Nanobody substitutions against an RloB family protein

The target was an RloB family protein from Streptosporangiales: MVPRRSSMRPSSLSSSKRVISSMPRGNRPLDRKSGKPKPPRKRLSIYCEGRVTEKIYFCGLRSTLRAANVDVRVVPTKGNSHSIVRYAINDTGLARRSDIDFQRGDQVWCVFDVEAPQCHPGIEEAEKLASKYGIKLAVSNPCFELWLLLHFQEQRAYLTTANACTKLAVHLPDYNKRISFDAFAELYSGGRSRAVDLGAKFGEAANLVERNPWSSVWVLVDHIKSFSNE

The starting binder was a nanobody (VHH): QVQLQESGGGLVQAGGSLRLSCAAAGRTFSTDAMGWFRQAPGKEREFVGTMLLDIGTTYYADSVKGRFIISRDNAKNTVYLQMNSLKPEDTAVYYCAASGPLYIFGTSNRYWGQGTQVTVSS

Folding the sequences together gives this model.
């Protein structure tokens, strides 16, 4: 026998004088007035590499959205820059979907690293594909750990992926274990400011590979935080 | 394809105010930021300010911060630049620009309007 799930009713109104546990009966189903149904929440889907770091960061951020008007979906994937974008296109069905979902404000984001000193192949293809399907990109050069590092300190000089990880570990002695998102939440304002300043520094550089160090993850985080209520 | 049309330029006395408008037409799902650049005679085009359309967040160049305000009309695809306390140094052709989230600050990979002249006399 399948166990019965306890249900929670937001409305506690009706009640008390009758046996309430039964479904409303009514031979007036057409009179079931209610206000308009609550519109579906917007969905913001985040496709990222399946590394523990990105998952902890975005799932932690999502859990801070109390009473949010958006459904944040974190989807770890395997692969490199353009493979993540292709995965997102297939998983969301964007090649077959109408413009209606975009009009409702649903968003698809792909998160990936440039890497240094050897960049991922297919970054330009990832940009072209994302643009074609209205997918937004959040990119870190050399890597997501640079975005995390900016929460703790400035970084203006070139660095490799290995350098970023080493520098981050100074601030997070338990890195690669379960890290607390609370530390990043408290440091977000400073990290955001540093990432914005790097964006302004590299403003004329058209090639993403040349923007080192740099991260646009702050744009994605700002979008997510904008949906928080109270 | 996004098409941008500026309006509202003109001649104004130093210390005065002017409001520029930028109407967007065409497909906008590939653009996340709309903003303003300017180009004075003999100089390179420079960033003035931008707004992230989905969230309303703005960012300004230091030279205009506190004097210029970007706003939008949610019912229309129109972004405004309110320019207050104008100085002769603000004299330039002002360009509306639109881009995705990777290209907020630079001149690359964006759509441009035709430009509108702003002249601030002393």
């Amino acid at each position: 026998m399948v166990p019965r799930r306890s249900s929670m009713r937001p409305s506690s109104l009706s009640s008390s004088k009758r046996v309430i546990s039964s479904m409303p009966r009514g031979n007036r189903p057409l009179d079931r007035k209610s206000g308009k149904p609550k519109p579906p929440r917007k969905r913001l889907s985040i496709y990222c590499e399946g590394r523990v770091t990105e998952k902890i960061y975005f799932c932690g951020l999502r859990s801070t959205l109390r009473a949010a008007n958006v459904d944040v979906r974190v989807v770890p994937t395997k692969g490199n820059s353009h493979s993540i974008v292709r995965y997102a296109i297939n998983d969301t069905g964007l090649a077959r979907r109408s413009d209606i979902d975009f009009q409702r404000g649903d968003q698809v984001w792909c998160v990936f690293d440039v890497e240094a000193p050897q960049c991922h192949p297919g970054i330009e293809e990832a940009e072209k594909l994302a643009s074609k399907y209205g997918i937004k990109l959040a990119v870190s050069n050399p890597c997501f750990e640079l975005w995390l590092l900016l929460h703790f300190q400035e970084q203006r000089a070139y660095l490799t992926t290995a350098n970023a990880c080493t520098k981050l570990a100074v601030h997070l002695p338990d890195y690669n274990k379960r890290i607390s998102f609370d530390a990043f939440a408290e440091l977000y304002s400073g990290g955001r400011s540093r990432a914005v300043d790097l964006g302004a520094k590299f403003g004329e550089a058209a090639n993403l590979v040349e923007r080192n160090p740099w991260s646009s993850v702050w744009v994605l985080v700002d979008h997510i935080k904008s949906f928080s209520n109270e | 394809q996004v098409q941008l049309q500026e309006s509202g330029g003109g001649l104004v006395q130093a210390g005065g105010s002017l409001r520029l408008s930028c109407a967007a037409a065409g497909r906008t799902f590939s653009t996340d930021a709309m903003g303003w650049f300017r180009q004075a005679p003999g100089k390179e085009r420079e960033f003035v300010g931008t707004m992230l359309l989905d969230i309303g967040t703005t960012y300004y160049a230091d030279s205009v911060k506190g004097r210029f305000i970007i706003s939008r009309d949610n019912a229309k695809n129109t972004v405004y630049l309110q320019m207050n306390s104008l100085k002769p140094e603000d004299t330039a052709v002002y360009y509306c620009a639109a881009s995705g989230p990777l290209y907020i600050f630079g001149t690359s990979n964006r759509y441009w309007g035709q430009g509108t002249q702003v002249t601030v006399s002393s």

Residues were numbered sequentially along each chain, not by an antibody scheme. The site combined target strands bearing W109, K136, L137 and V139, helical surfaces around V196, A200, W218 and H223, and a loop carrying G203, E204 and R211. All three binder CDRs reached it. Every structure and every shift in binding came from computation, not experiment. Each step made one substitution in the parent, the best design up to that point.

The first step was L52R in CDR2, where leucine only grazed target W218 and V219. Predicted affinity fell sharply, and leucine stayed. No reliable pose emerged, but a long, charged side chain was probably hard to accommodate beside those nonpolar residues.

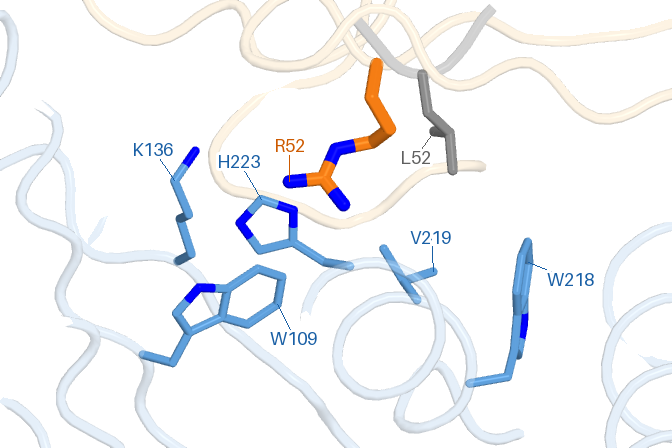
L52R near target W218 and V219, with the old side chain gray, the new one orange and target residues blue. Dashes in these pictures mark polar contacts in a single prediction; a bond that most other predictions lack is treated as absent in the text.

P101D replaced a CDR3 proline that lightly touched target K136, L137 and V219. The substitution was expected to reduce affinity and was dropped. Aspartate found no stable contact, the pose shifted, and binder L102 left target L137 and V139. A carboxylate may have suited this largely nonpolar spot poorly, despite the nearby lysine.

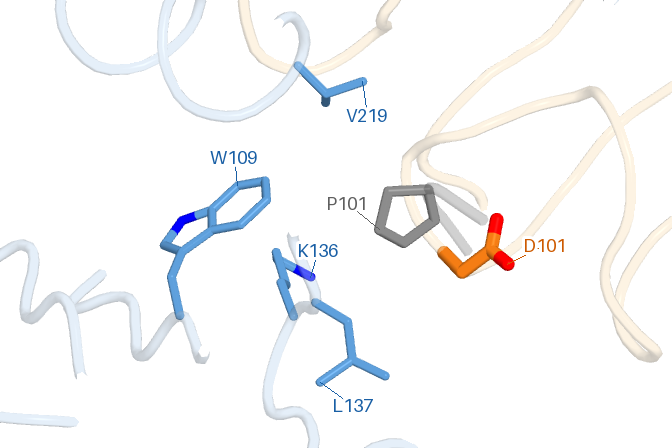
P101D beside target W109, K136, L137 and V219.

F105E exchanged a CDR3 ring that lay against target G199 and A200. By the model, this variant was far less likely to bind, so the parent stood. It could not be placed with confidence. Glycine and alanine leave a flat patch on a helix, which plausibly suited a ring better than a charge.

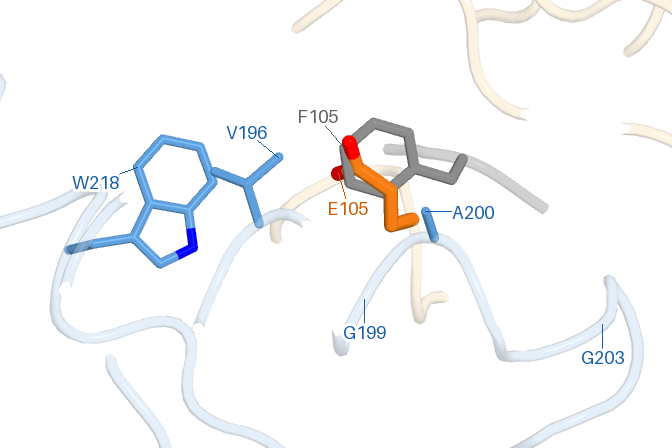
F105E with target V196, G199 and A200.

In CDR1, D32G replaced the aspartate that formed a salt bridge with target K136. Predicted affinity dropped steeply, and aspartate was kept. The variant had no dependable pose, suggesting that the charge pair helped anchor the binder.

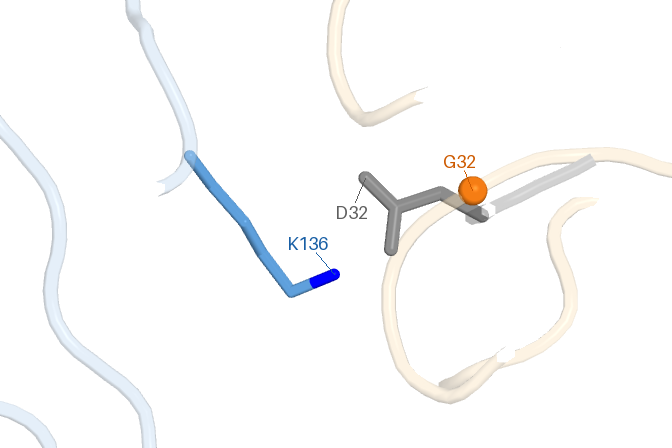
D32G near target K136, with the variant laid onto the parent's pose.

Y103N changed a CDR3 tyrosine that hydrogen-bonded to target E127 and rested on R211. Predicted affinity rose, and this became the parent. Asparagine hydrogen-bonded to R211 and the pose shifted: binder Y59 bonded to target R192, while binder P101 and F105 met target V219 and V196, respectively. Binder I55 lost target H223. The smaller residue may have let the surrounding interface settle more favorably.

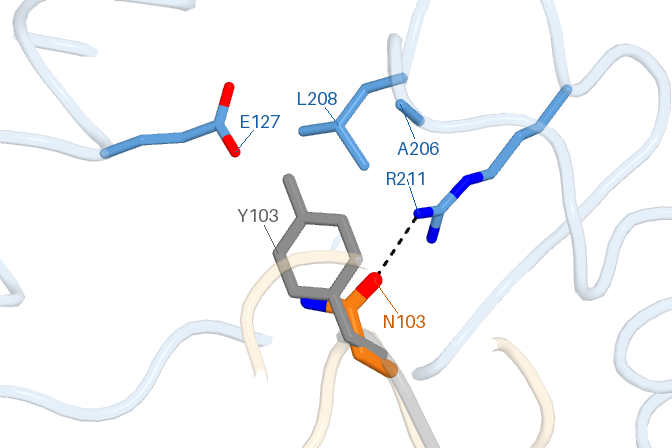
Y103N among target E127, L208 and R211.

F29V altered a CDR1 residue that, in this parent, leaned on the target's F102 and made a backbone hydrogen bond to target K136. Predicted affinity was essentially unchanged, and the parent was retained. Valine kept the bond but lost the packing, which apparently contributed little.

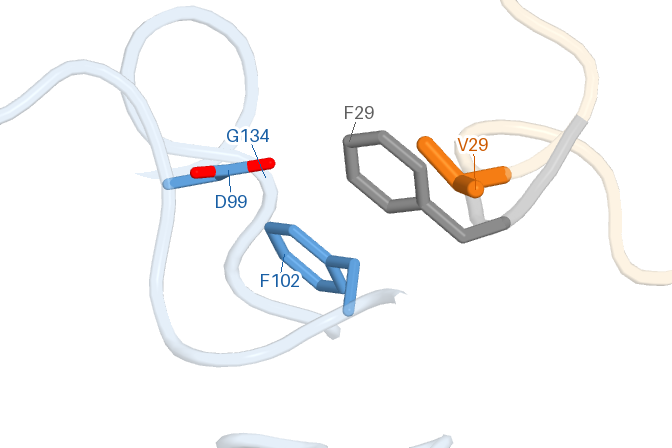
F29V near target D99, F102 and G134.

G106S added a side chain where CDR3 brushed target G203 and E204. The model rated it less likely to bind, and glycine remained. Serine hydrogen-bonded to the G203 backbone, but binder T107 lost its backbone bond to E204. The new bond may not have repaid the disturbance next door.

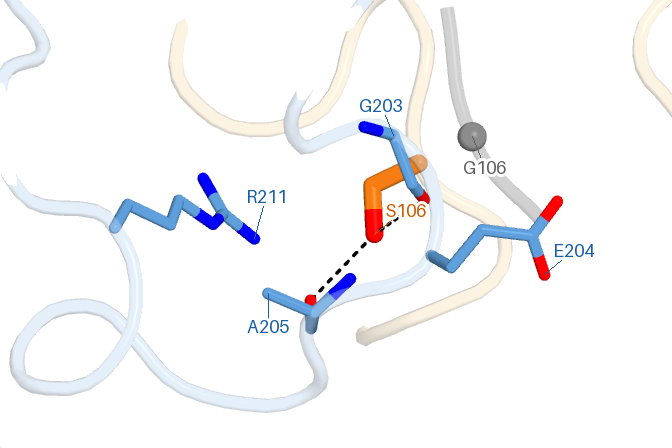
G106S beside target G203 and E204.

F29H returned to the phenylalanine that contacted target F102 and, through its backbone, target K136. Expected affinity stayed about level, leaving the parent in place. Histidine preserved both interactions. Together with valine, it suggested a position tolerant of varied side chains.

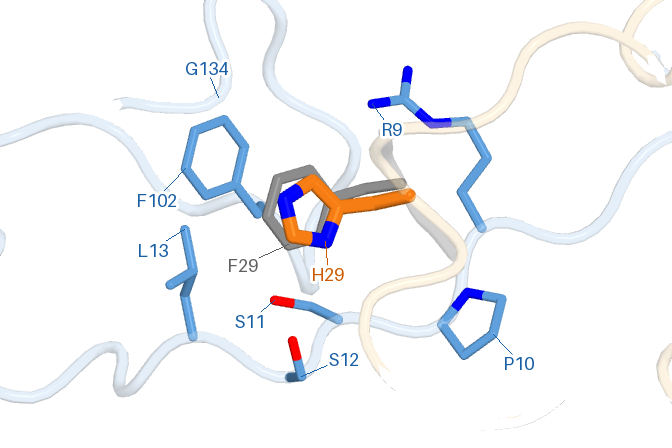
F29H with target F102, G134 and the stretch from R9 to L13.

L102F enlarged the binder's CDR3 leucine, which nestled among target L137, V139, L208 and W214 and bonded through its backbone to R211. This was expected to reduce affinity greatly and was discarded. No trustworthy pose resulted; the pocket was probably too tight for a rigid ring, however hydrophobic.

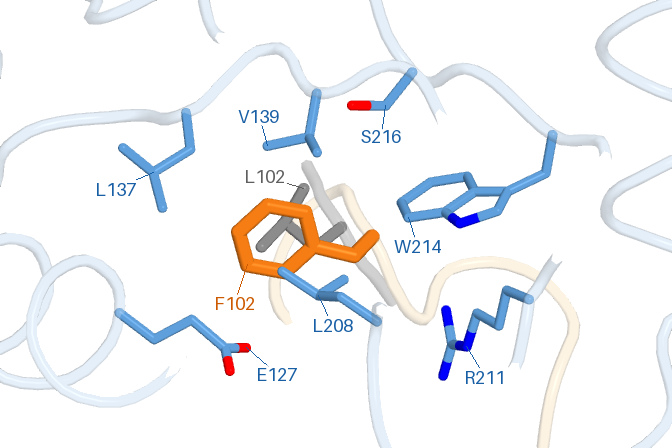
Binder substitution L102F among target L137, V139, L208 and W214.

T57F replaced a CDR2 threonine that scarcely reached target R192. It was expected to enhance affinity and joined Y103N in the parent. The ring lay against target R192, V196 and W218, and binder L52 and Y59 gained packing with target V219 and A200, respectively. Covering this surface seemingly outweighed the loss of binder Y59's bond to R192 and binder F105's contact with V196.

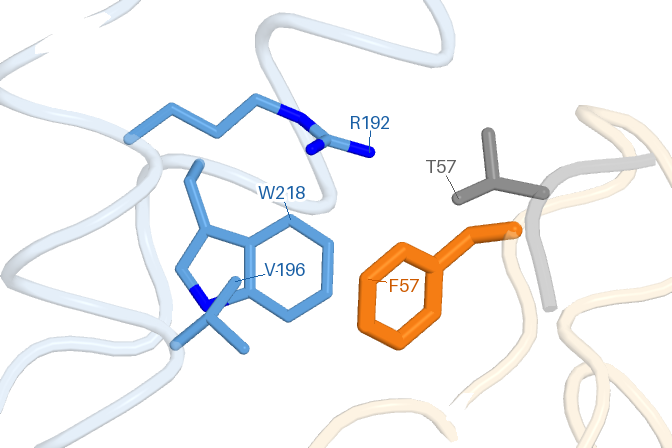
T57F beside target R192, V196 and W218.

F105Q put a neutral amide in place of the ring covering target G199 and A200. Predicted affinity fell far below the parent's, and phenylalanine stayed. The binder adopted a different pose, with glutamine against target W218. Charge alone therefore seemed insufficient to explain the earlier glutamate result.

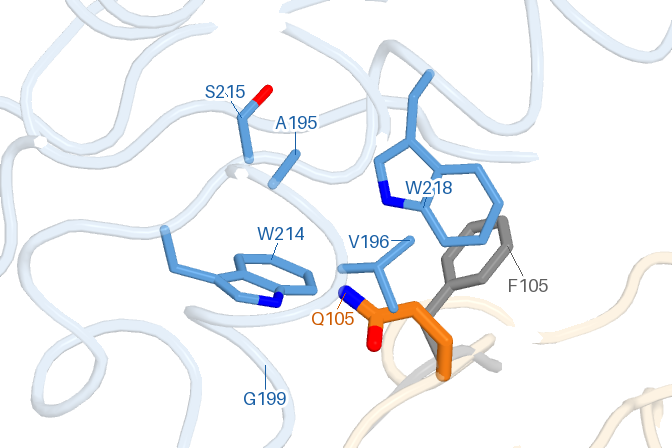
F105Q near target V196, G199 and W218, with the parent laid onto the new pose.

D32Q changed the aspartate that both packed and formed a salt bridge with target K136. Binding became much less likely, by the model, and the variant was set aside. Glutamine still touched K136 but could not pair with its charge. Binder D54 took up a salt bridge to K136 and a hydrogen bond to target Q107, and binder R27 bonded to the target K132 backbone. These gains did not compensate, implying, as glycine had, that the charge mattered specifically at position 32.

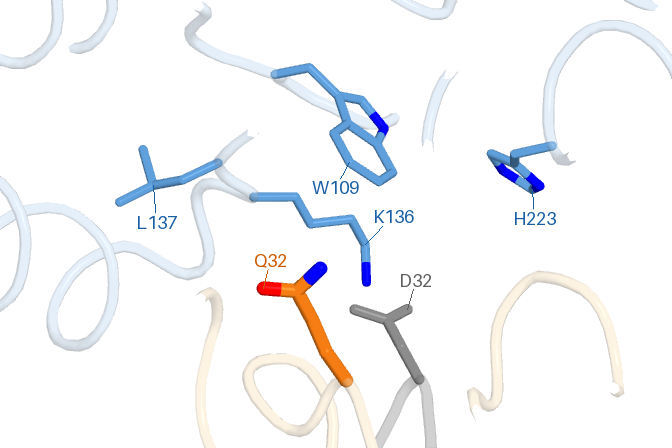
D32Q with target W109, K136 and H223.

P101G removed the proline ring, by now seated against target W109 and V219. A large fall in predicted affinity left the parent unchanged. Glycine held no lasting contact, and in the shifted pose binder L52 lost target W218 and binder F57 traded target R192 for D222. Lost nonpolar bulk and a looser loop were plausible causes.

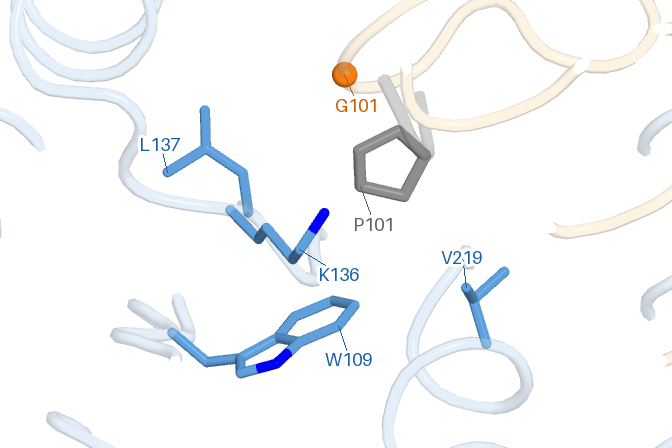
P101G near target W109, K136 and V219.

F105L offered an aliphatic side chain where the ring met target G199 and A200. It was expected to reduce affinity markedly and was not carried forward. Like glutamine, leucine ended up on target W218 in a different pose. Taken together, the replacements here suggested a need for a flat aromatic face, beyond simple hydrophobicity.

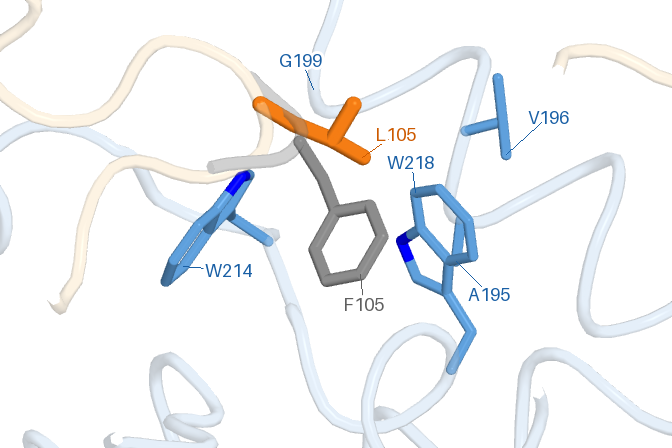
F105L near target V196, G199 and W218, with the parent laid onto the new pose.

T107I swapped out a CDR3 threonine that hydrogen-bonded to target E204. The model judged the variant far less likely to bind, so threonine was kept. Isoleucine made only a backbone-to-backbone bond with target G203, and as the pose shifted, binder F57 left target R192 and V196. The hydroxyl had probably helped hold CDR3 against the target loop.

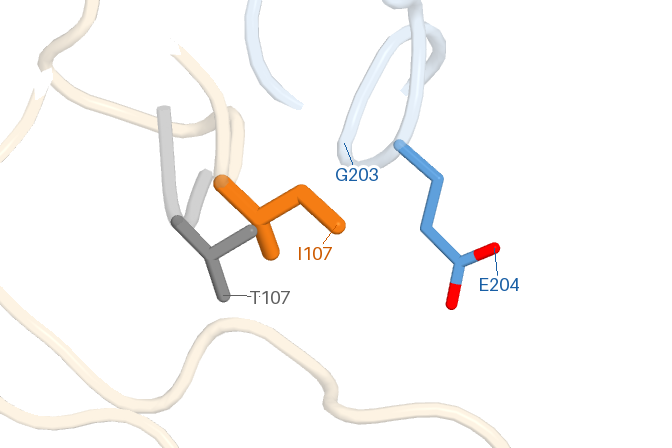
T107I beside target G203 and E204.

P101I put a branched side chain where proline rested on target W109 and V219. Predicted affinity rose, and the substitution was adopted. Isoleucine kept both contacts and added target K136. The pose shifted, and binder T107 gained packing with target E204, although binder D32 lost its packing with K136 and binder G106 its backbone bond to target G203. Set beside aspartate and glycine, isoleucine suggested that nonpolar filling mattered more here than proline's rigidity.

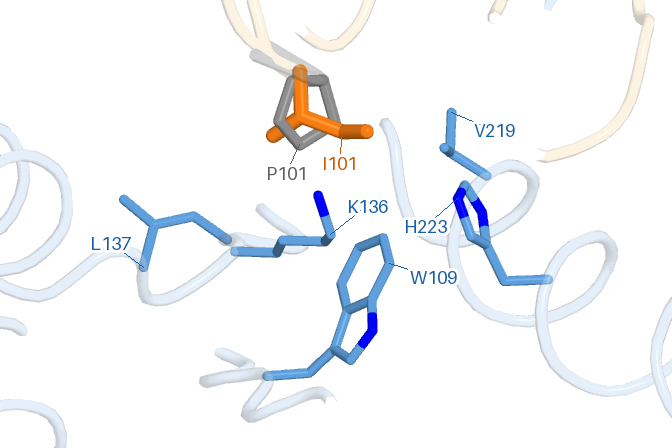
P101I among target W109, K136 and V219.

The best design carried T57F, P101I and Y103N and was, by the model, far more likely to bind than the start, with a confidently predicted interface: QVQLQESGGGLVQAGGSLRLSCAAAGRTFSTDAMGWFRQAPGKEREFVGTMLLDIGFTYYADSVKGRFIISRDNAKNTVYLQMNSLKPEDTAVYYCAASGILNIFGTSNRYWGQGTQVTVSS

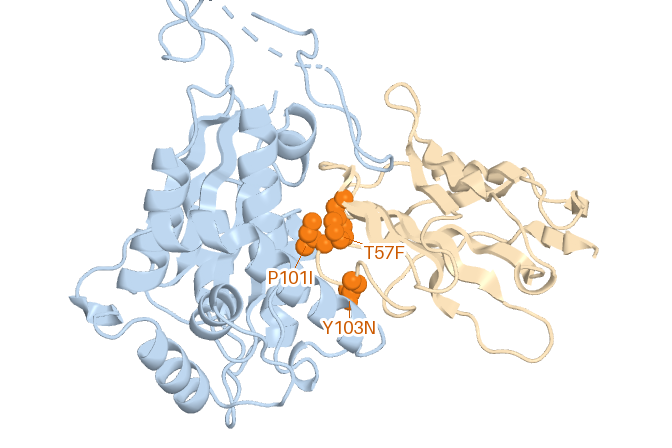
The whole final complex, with the target pale blue, the binder pale orange and side chains differing from the start as orange spheres.

Overall, the predictions favored a nonpolar core of closely fitted shapes. In CDR3, this meant isoleucine at 101 against target W109 and V219, leucine at 102 in the pocket of target L137, V139 and L208, and phenylalanine at 105 over target G199 and A200. In CDR2, it meant leucine at 52 and an aromatic ring at 57, both beside target W218. Around that core, they favored aspartate at 32 for target K136, asparagine at 103 for target R211 and threonine at 107 for target E204, with glycine at 106, while binder position 29 tolerated both alternatives tried. They argued against arginine at 52, aspartate or glycine at 101, a ring at 102, and giving up the ring at 105, the charge at 32 or the hydroxyl at 107.